Reshaping a minibinder against an ascorbate transport protein

The surface this binder covers is a glycine-rich loop and the helix that follows it, with leucines and a methionine in the middle and charged side chains around the edge. It belongs to the ascorbate-specific IIB component of a phosphotransferase system from Clostridia. The binder is a helical miniprotein of 82 residues. All structures here are computer models, and every effect on binding is predicted from them rather than measured.

The target sequence is: MKIATACGCGLGTCLLLKMTCERALKEMEITNFNVAHGDLGTMINADCDFFVITSDLEKYFDGSGKKYVSVQNVAGTDEMKEKLQTIIEELNL

The starting binder is: SRRAREQGRREVAEAVARMRRRLDADPDADLDQARRNLRLIMELVRMAFADDPDATDEELEDILGILRDMLANVDRRRRARQ

The two are predicted to dock like this:
């Protein structure tokens, strides 16, 4: 499972988003994953199964055909687990 | 695997170093956000290293030391912006 995270311009936000995503996956007992992180310009064309983004980036993904979920709180593990479960089920991963 | 976990720990250290450089280079940085995010990163690092059988206390304290130094610098800069 290949996940690309993209964040806005907050200090440390990209690292938080990646680490929270990885924590959530571990708590869901999913161990076969790779989470890449970076700014939007780097990540928008990443080869991945889906994106995890901050909510301020939704406008760049809507209408693009790219599969994504977004979170309000980059450190919110419970929110992240809910969002990951939804898209994993949707994509049959 | 041991190599994947080691690479993961290196990636965290590299990301912390990048954050430090951005923070040091930006006199207009959002110091309240930086303070909040540093504290959250420290918590996540502790949790990740606790789950890693190959992580040493020395590796953990090295990363936490950098993060604590960054937090202290943020606090000094916040006082200076009064």
């Amino acid at each position: 499972m290949k996940i690309a995270t993209a964040c806005g311009c907050g200090l440390g936000t990209c690292l938080l988003l990646k680490m929270t995503c990885e924590r959530a996956l571990k708590e869901m007992e999913i161990t076969n994953f790779n989470v890449a992180h970076g700014d939007l310009g780097t990540m928008i064309n990443a080869d991945c199964d889906f994106f995890v983004i901050t909510s301020d980036l939704e406008k760049y993904f809507d209408g693009s055909g790219k599969k994504y979920v977004s979170v309000q709180n980059v450190a919110g593990t419970d929110e992240m687990k809910e969002k990951l479960q939804t898209i994993i089920e949707e994509l049959n991963l | 695997s041991r190599r994947a976990r080691e690479q993961g720990r290196r990636e965290v250290a590299e990301a912390v170093a990048r954050m430090r450089r951005r923070l040091d280079a930006d006199p207009d940085a959002d110091l309240d956000q930086a303070r909040r995010n540093l504290r959250l990163i420290m918590e996540l690092v502790r949790m990740a290293f606790a789950d890693d059988p190959d992580a040493t206390d020395e590796e953990l304290e090295d990363i936490l030391g950098i993060l604590r130094d960054m937090l202290a610098n943020v606090d000094r800069r916040r006082r200076a912006r009064q």

Binder helices 1 and 2 meet the target's loop, C9 to G12, and its helix, including L15, L16 and M19. At the edges, binder E11 pairs with target K18, and binder D51 with target R23. Each mutant is made from the best design so far, the baseline, and its replacements are kept only if it beats that design.

What happens with L23→V in binder helix 1 and N37→I in helix 2? Predicted affinity falls sharply. V23 rests against target L11, and I37 touches target L11, G12, T13 and L16, but asparagine's hydrogen bond to the L11 backbone is gone. Covering a polar backbone group without offering it a partner is a plausible cost, although either replacement could contribute.

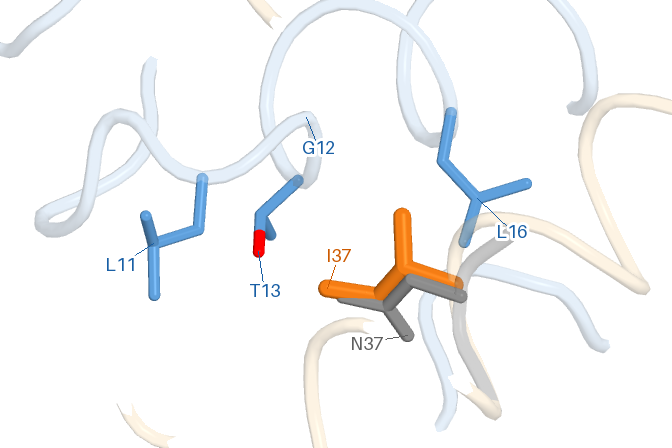
N37→I is shown with the old side chain in gray, the new one in orange, and target L11, G12, T13 and L16 in blue. Each close-up shows one of several predicted models, with close polar atoms joined by dashes; some don't hold up in repeat predictions, and the text doesn't count them.

How does A15→V in helix 1 fare? It ranks about level with the baseline. Valine meets target L15 just as alanine does, while binder M19 and R22 each lose some packing against the target loop. The added bulk seems to buy nothing overall.

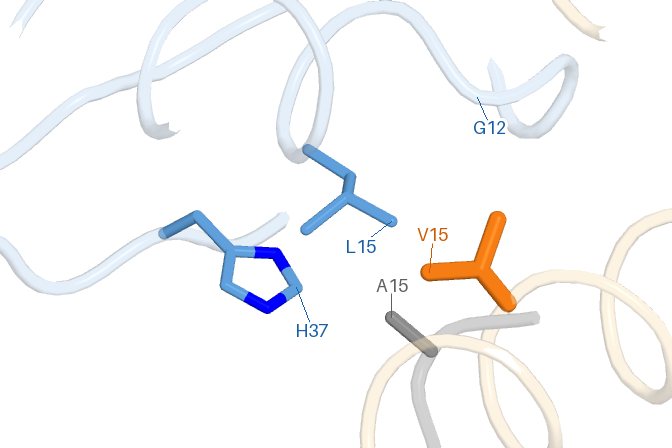
A15→V is shown with target G12, L15 and H37.

What about V12→A with R22→K, both in helix 1? This mutant underperforms in silico. Binder V12 has only a faint contact with target M19 to lose. R22, however, hydrogen-bonds to the backbone of target C9 and lies against L11, whereas the shorter lysine merely grazes L11. That weaker hold on the loop may contribute.

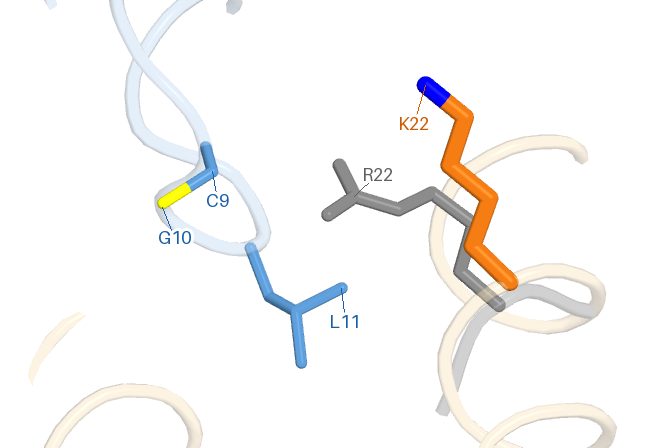
R22→K is shown with target C9, G10 and L11.

Where do M19→A and R22→E, again in helix 1, leave the design? It ranks lower. Alanine cannot match methionine's packing against target L11 and G12, and glutamate loses the bond to target C9, only brushing G10. Binder Q33 and I41 gain loop contacts, apparently too little to compensate.

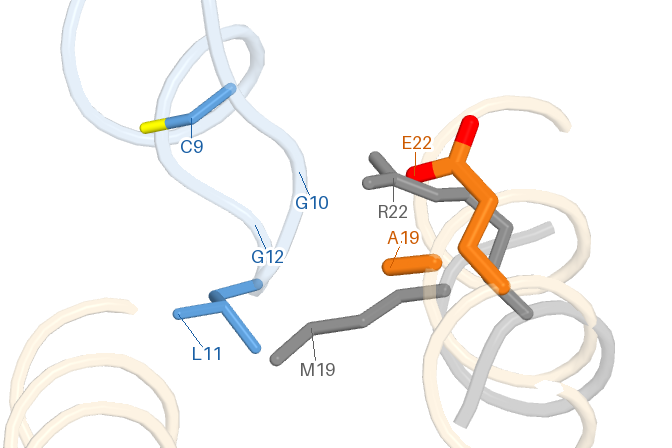
R22→E and M19→A appear beside target C9, G10, L11 and G12.

What does E58→A in helix 3 do? It is predicted to stabilize the complex, and it joins the baseline. Neither side chain keeps a contact with the target, yet binder L23 now packs against target L11, and binder I41 against G12. Alanine favors helices, so an indirect effect through the binder's fold is possible, but the contacts do not establish the cause.

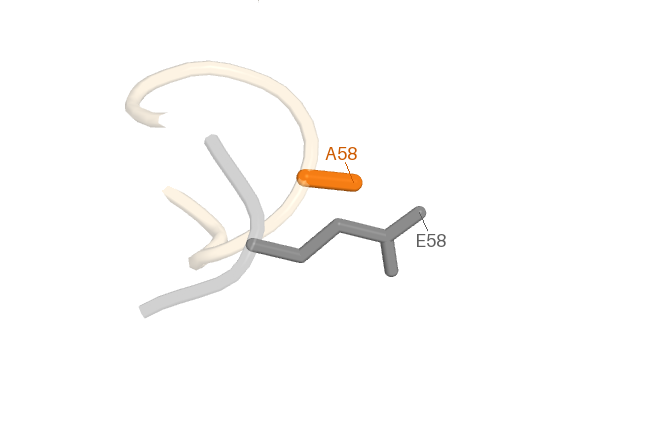
E58→A is shown with no target residue near enough to draw.

How does L44→M in helix 2 compare? Predicted affinity holds steady. Methionine keeps leucine's contact with target M19 and also reaches T20, suggesting that either nonpolar side chain suits this part of the target helix.

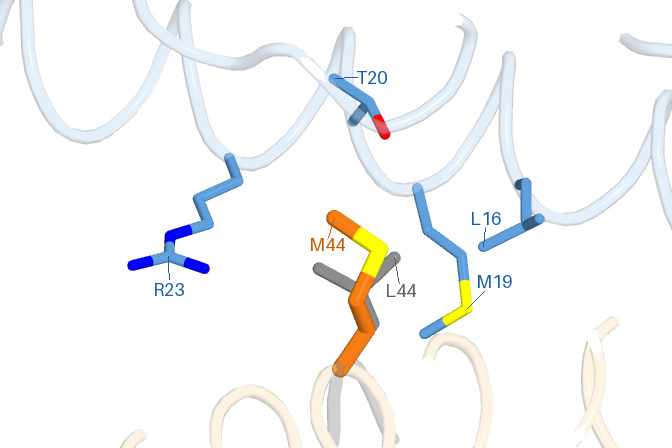
L44→M appears with target L16, M19, T20 and R23.

And A34→L, near the start of helix 2? The ranking hardly moves. Both side chains touch target L11, but with leucine here, binder L23 loses its own contact with L11. The larger residue may simply take a neighbor's share of the surface.

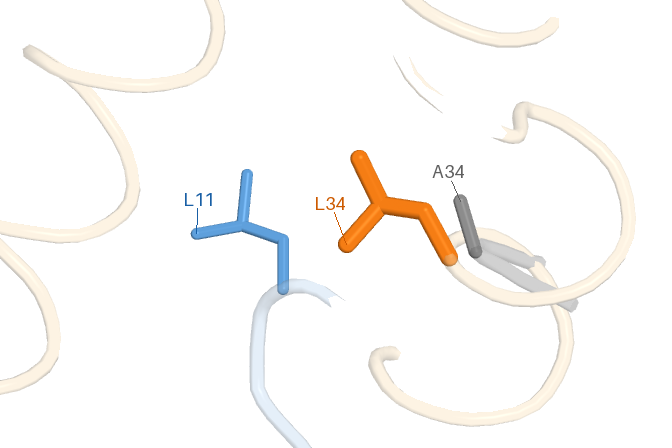
A34→L is shown beside target L11.

What follows from R22→W in helix 1? It is expected to reduce affinity greatly. In this baseline, arginine lies along target L11 without its earlier bond to C9. Tryptophan settles on target G10 instead, and binder A34 and I41 lose loop contacts while Q33 gains one. The rigid ring probably disturbs the fit around the loop.

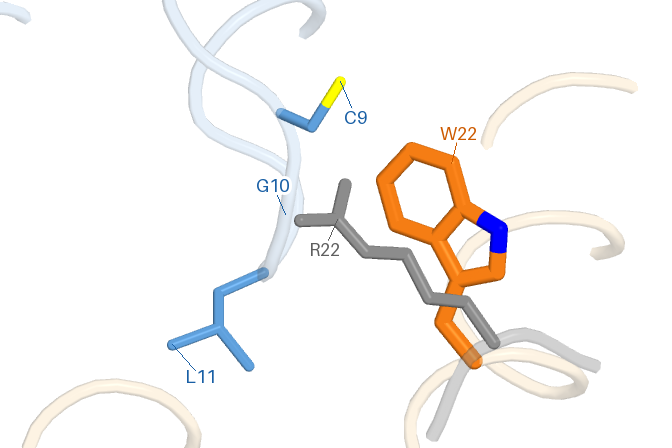
R22→W is drawn with target C9, G10 and L11.

What comes of M47→E with D51→Q at the far end of helix 2? The mutant performs about like the baseline in silico. Q51 gives up the salt bridge to target R23, but binder E47 and E43 now both pair with that arginine. E47 also sits near the like charge of target E27, and some loop packing is lost. Gains and losses seem to cancel.

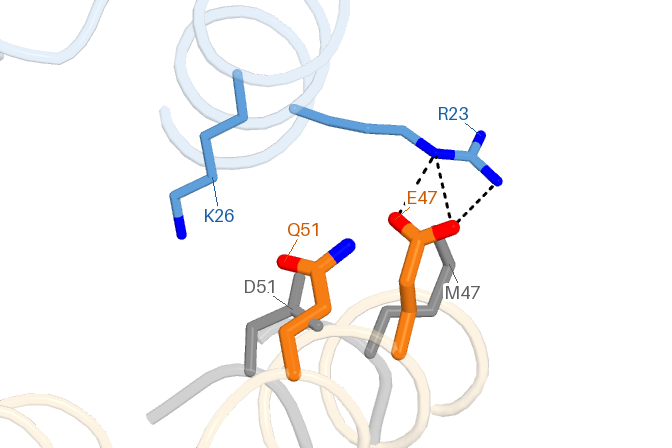
M47→E and D51→Q are shown with target R23 and K26.

How do N37→L and D51→E, both in helix 2, turn out? They are predicted to destabilize the complex severely. E51 preserves the salt bridge to target R23. L37 packs against target L11 and L16 but cannot make asparagine's hydrogen bond, and binder A34 loses touch with L11. Both mutants with a nonpolar residue at 37 rank far lower, which points to that bond, though neither isolates it.

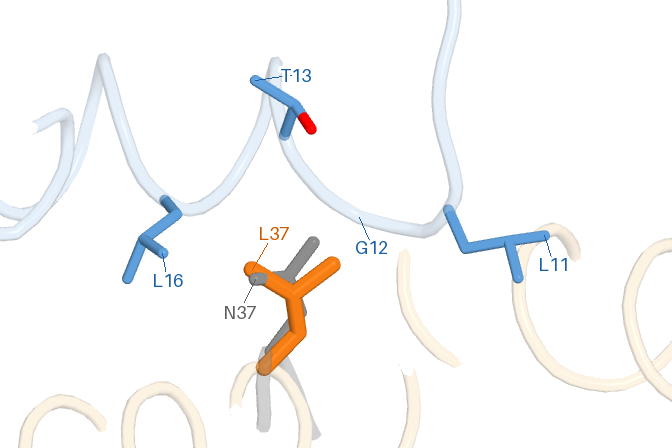
N37→L appears among target L11, G12, T13 and L16.

What about R22→S in helix 1 with A34→M in helix 2? Predicted affinity falls. Both positions touch target L11 before and after, so the contacts do not explain the drop or tell us which replacement is responsible.

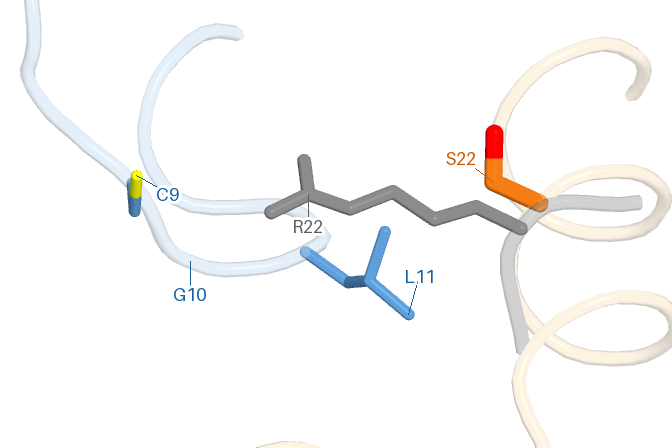
R22→S is shown with target C9, G10 and L11.

Where does I41→L in helix 2 with M70→L in helix 3 rank? About even with the baseline. L41 keeps target L15 and L16 but loses G12, and L70 drops a marginal contact with target L11. Binder E11 gains target H37, while binder V45 loses target M19. These swaps between nonpolar residues appear to be tolerated.

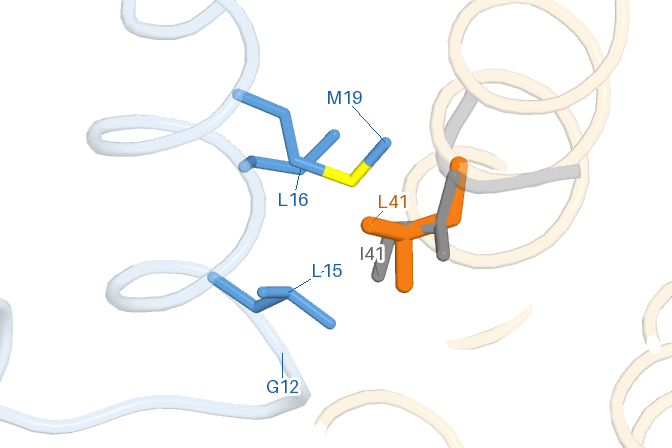
I41→L is drawn with target G12, L15, L16 and M19.

What is the effect of E11→Q in helix 1 with L44→R in helix 2? The mutant underperforms badly in silico. Neutral glutamine loses the salt bridge to target K18. R44 still touches target M19 and adds hydrogen bonds to T20 and the A75 backbone, but binder L40 loses target A75 and binder I41 loses target G12. The missing charge pair, a new charge on a largely nonpolar patch, or both may outweigh the added bonds.

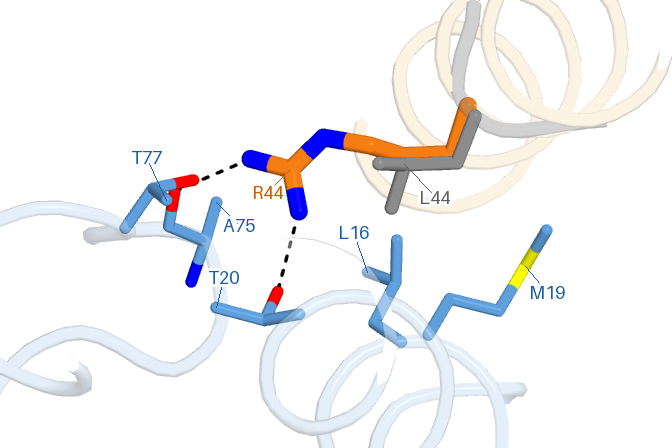
L44→R is shown with target L16, M19, T20, A75 and T77.

How does M70→K in helix 3 fare? It ranks far lower. Methionine only skims target L11, and the mutant cannot be placed reliably on the target, so its contacts are unknown. Since leucine is tolerated here, one tentative reading is that a charge disrupts the binder's own nonpolar packing.

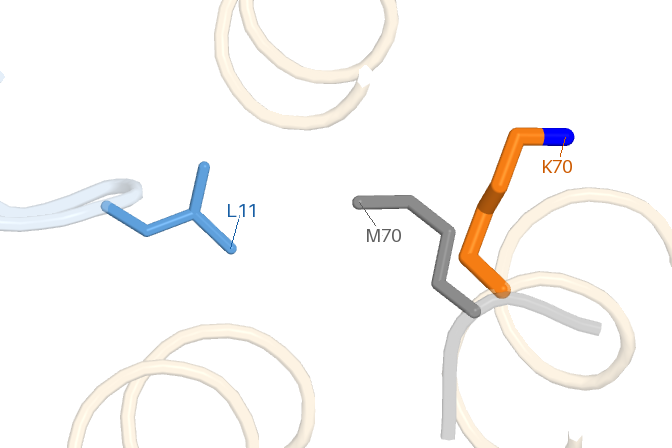
M70→K is shown near target L11, with the mutant laid onto the baseline's pose.

What does R18→K in binder helix 1 change? Predicted affinity stays about the same. Arginine just brushes target H37, and lysine has no lasting contact. The charge is preserved, and there seems to be little at stake.

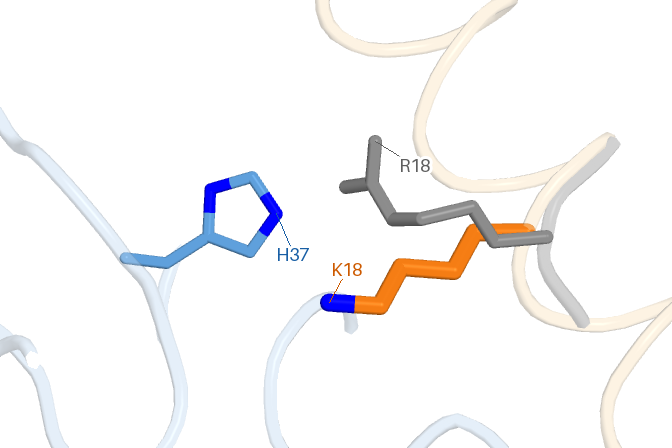
R18→K appears beside target H37.

And L23→I in the same helix? It is expected to reduce affinity. Leucine packs against target L11, whereas isoleucine scarcely reaches it, and binder I41 loses target G12. The two side chains have the same atoms but branch at different points, so shape is the likely cause.

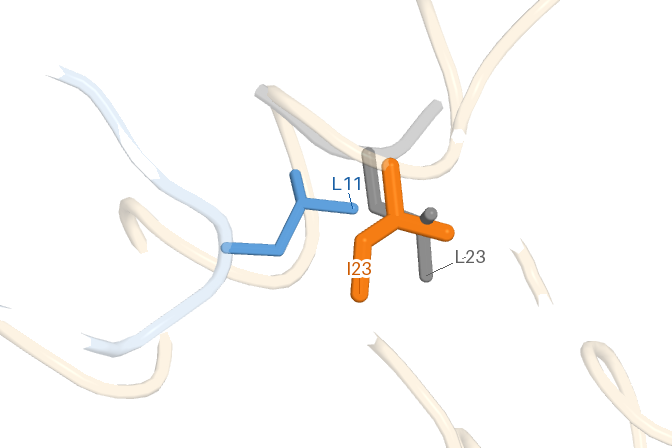
L23→I is drawn with target L11.

What happens with V16→A in helix 1 and L40→A in helix 2? Predicted affinity rises, and both enter the baseline. A16 gives up a faint contact with target L15, while A40 keeps target L16 and releases A75. Binder E11, L44 and D51 gain packing against target H37, R23 and K26, respectively, while binder M19, I41 and V45 lose some of theirs. Smaller, helix-favoring residues may let the binder settle differently, but neither can be credited alone.

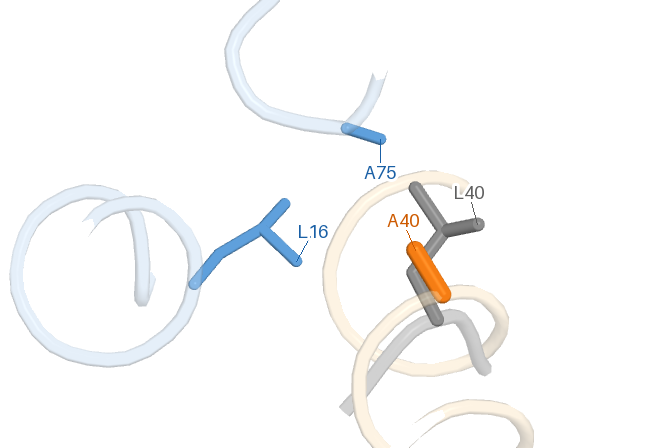
L40→A is shown with target L16 and A75.

How do R18→V and R22→K in helix 1 compare with that design? The predicted stability of the complex is essentially unchanged. V18 grazes target G10 as arginine does, and K22 maintains the packing against target L11. Unlike in the earlier lysine mutant, position 22 has no hydrogen bond to lose, which may explain the difference, although the accompanying replacement differs too.

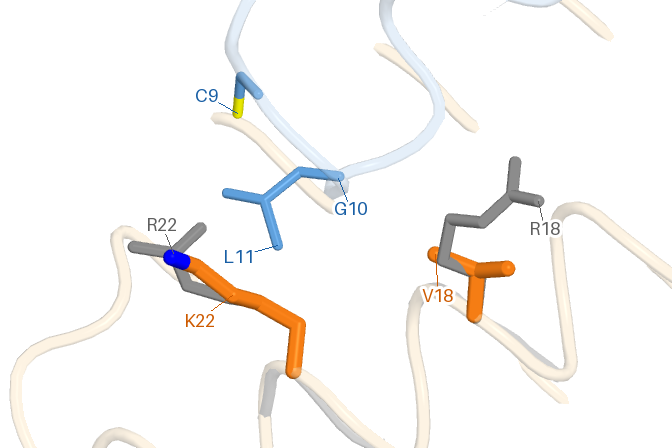
R22→K and R18→V appear with target C9, G10 and L11.

What comes of A15→M in helix 1 with Q33→L in helix 2? The mutant outperforms the baseline in silico, and both replacements are kept. M15 spans target G12 and L15, where alanine meets only L15. L33 lightly touches target C9, L11 and T13, where glutamine only grazes L11, and binder I41 shifts from target L15 to M19. Methionine's flexible reach is an appealing explanation, but the leucine may share in the gain.

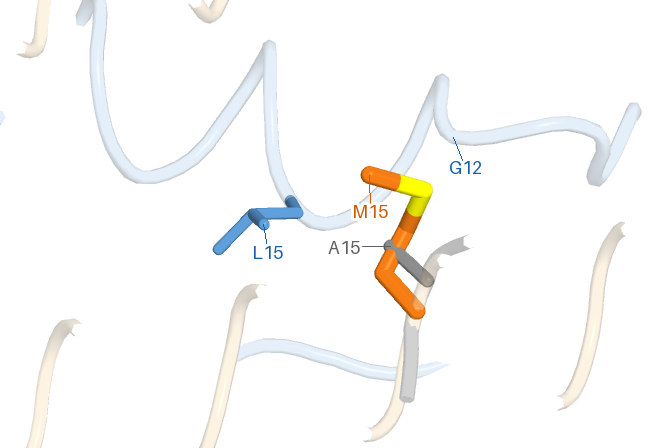
A15→M is shown with target G12 and L15.

This last mutant is the best design overall. It carries A15→M, V16→A, Q33→L, L40→A and E58→A, ranks far higher than the start, and has a confidently predicted interface.

Its sequence is: SRRAREQGRREVAEMAARMRRRLDADPDADLDLARRNLRAIMELVRMAFADDPDATDAELEDILGILRDMLANVDRRRRARQ

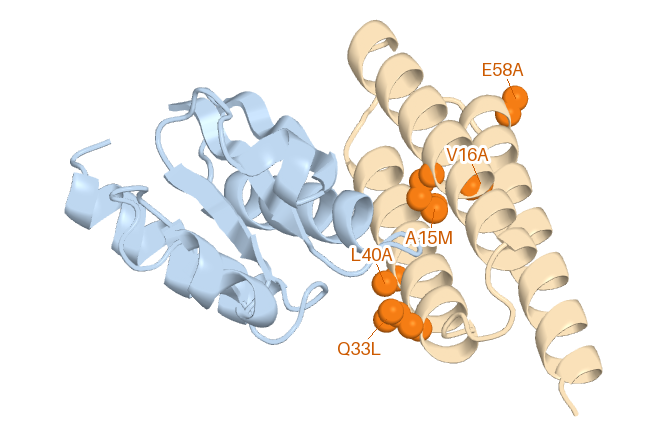
The final complex is shown with the target in pale blue, the binder in pale orange, and side chains that differ from the start as orange spheres.

So what does this target want from a binder? At the loop, the predictions favor surrounding target L11 with binder M19, L23 and a long, flexible arginine or lysine at 22. Within that packing they favor a polar anchor, N37, which in the final model hydrogen-bonds to target T13 and the L11 backbone.

Along the target helix, they favor nonpolar binder residues: methionine at 15, in company with L33; alanine at 40, in company with A16; isoleucine or leucine at 41; and leucine or methionine at 44. At the edges they favor acidic partners, binder E11 for target K18 and binder D51 for target R23 and K26, although other nearby acids can serve R23. Away from the main contacts, they prefer alanine at binder position 58 and a nonpolar residue at 70.

The predictions disfavor tryptophan at 22, isoleucine at 23 and lysine at 70. With less certainty, because those replacements come in pairs, they also disfavor a nonpolar residue at 37, shortening 19 or 22 substantially, and neutralizing 11 while charging 44. Extra contacts alone do not lift a design in the ranking, and the favored designs fit closely around the loop while keeping its backbone paired.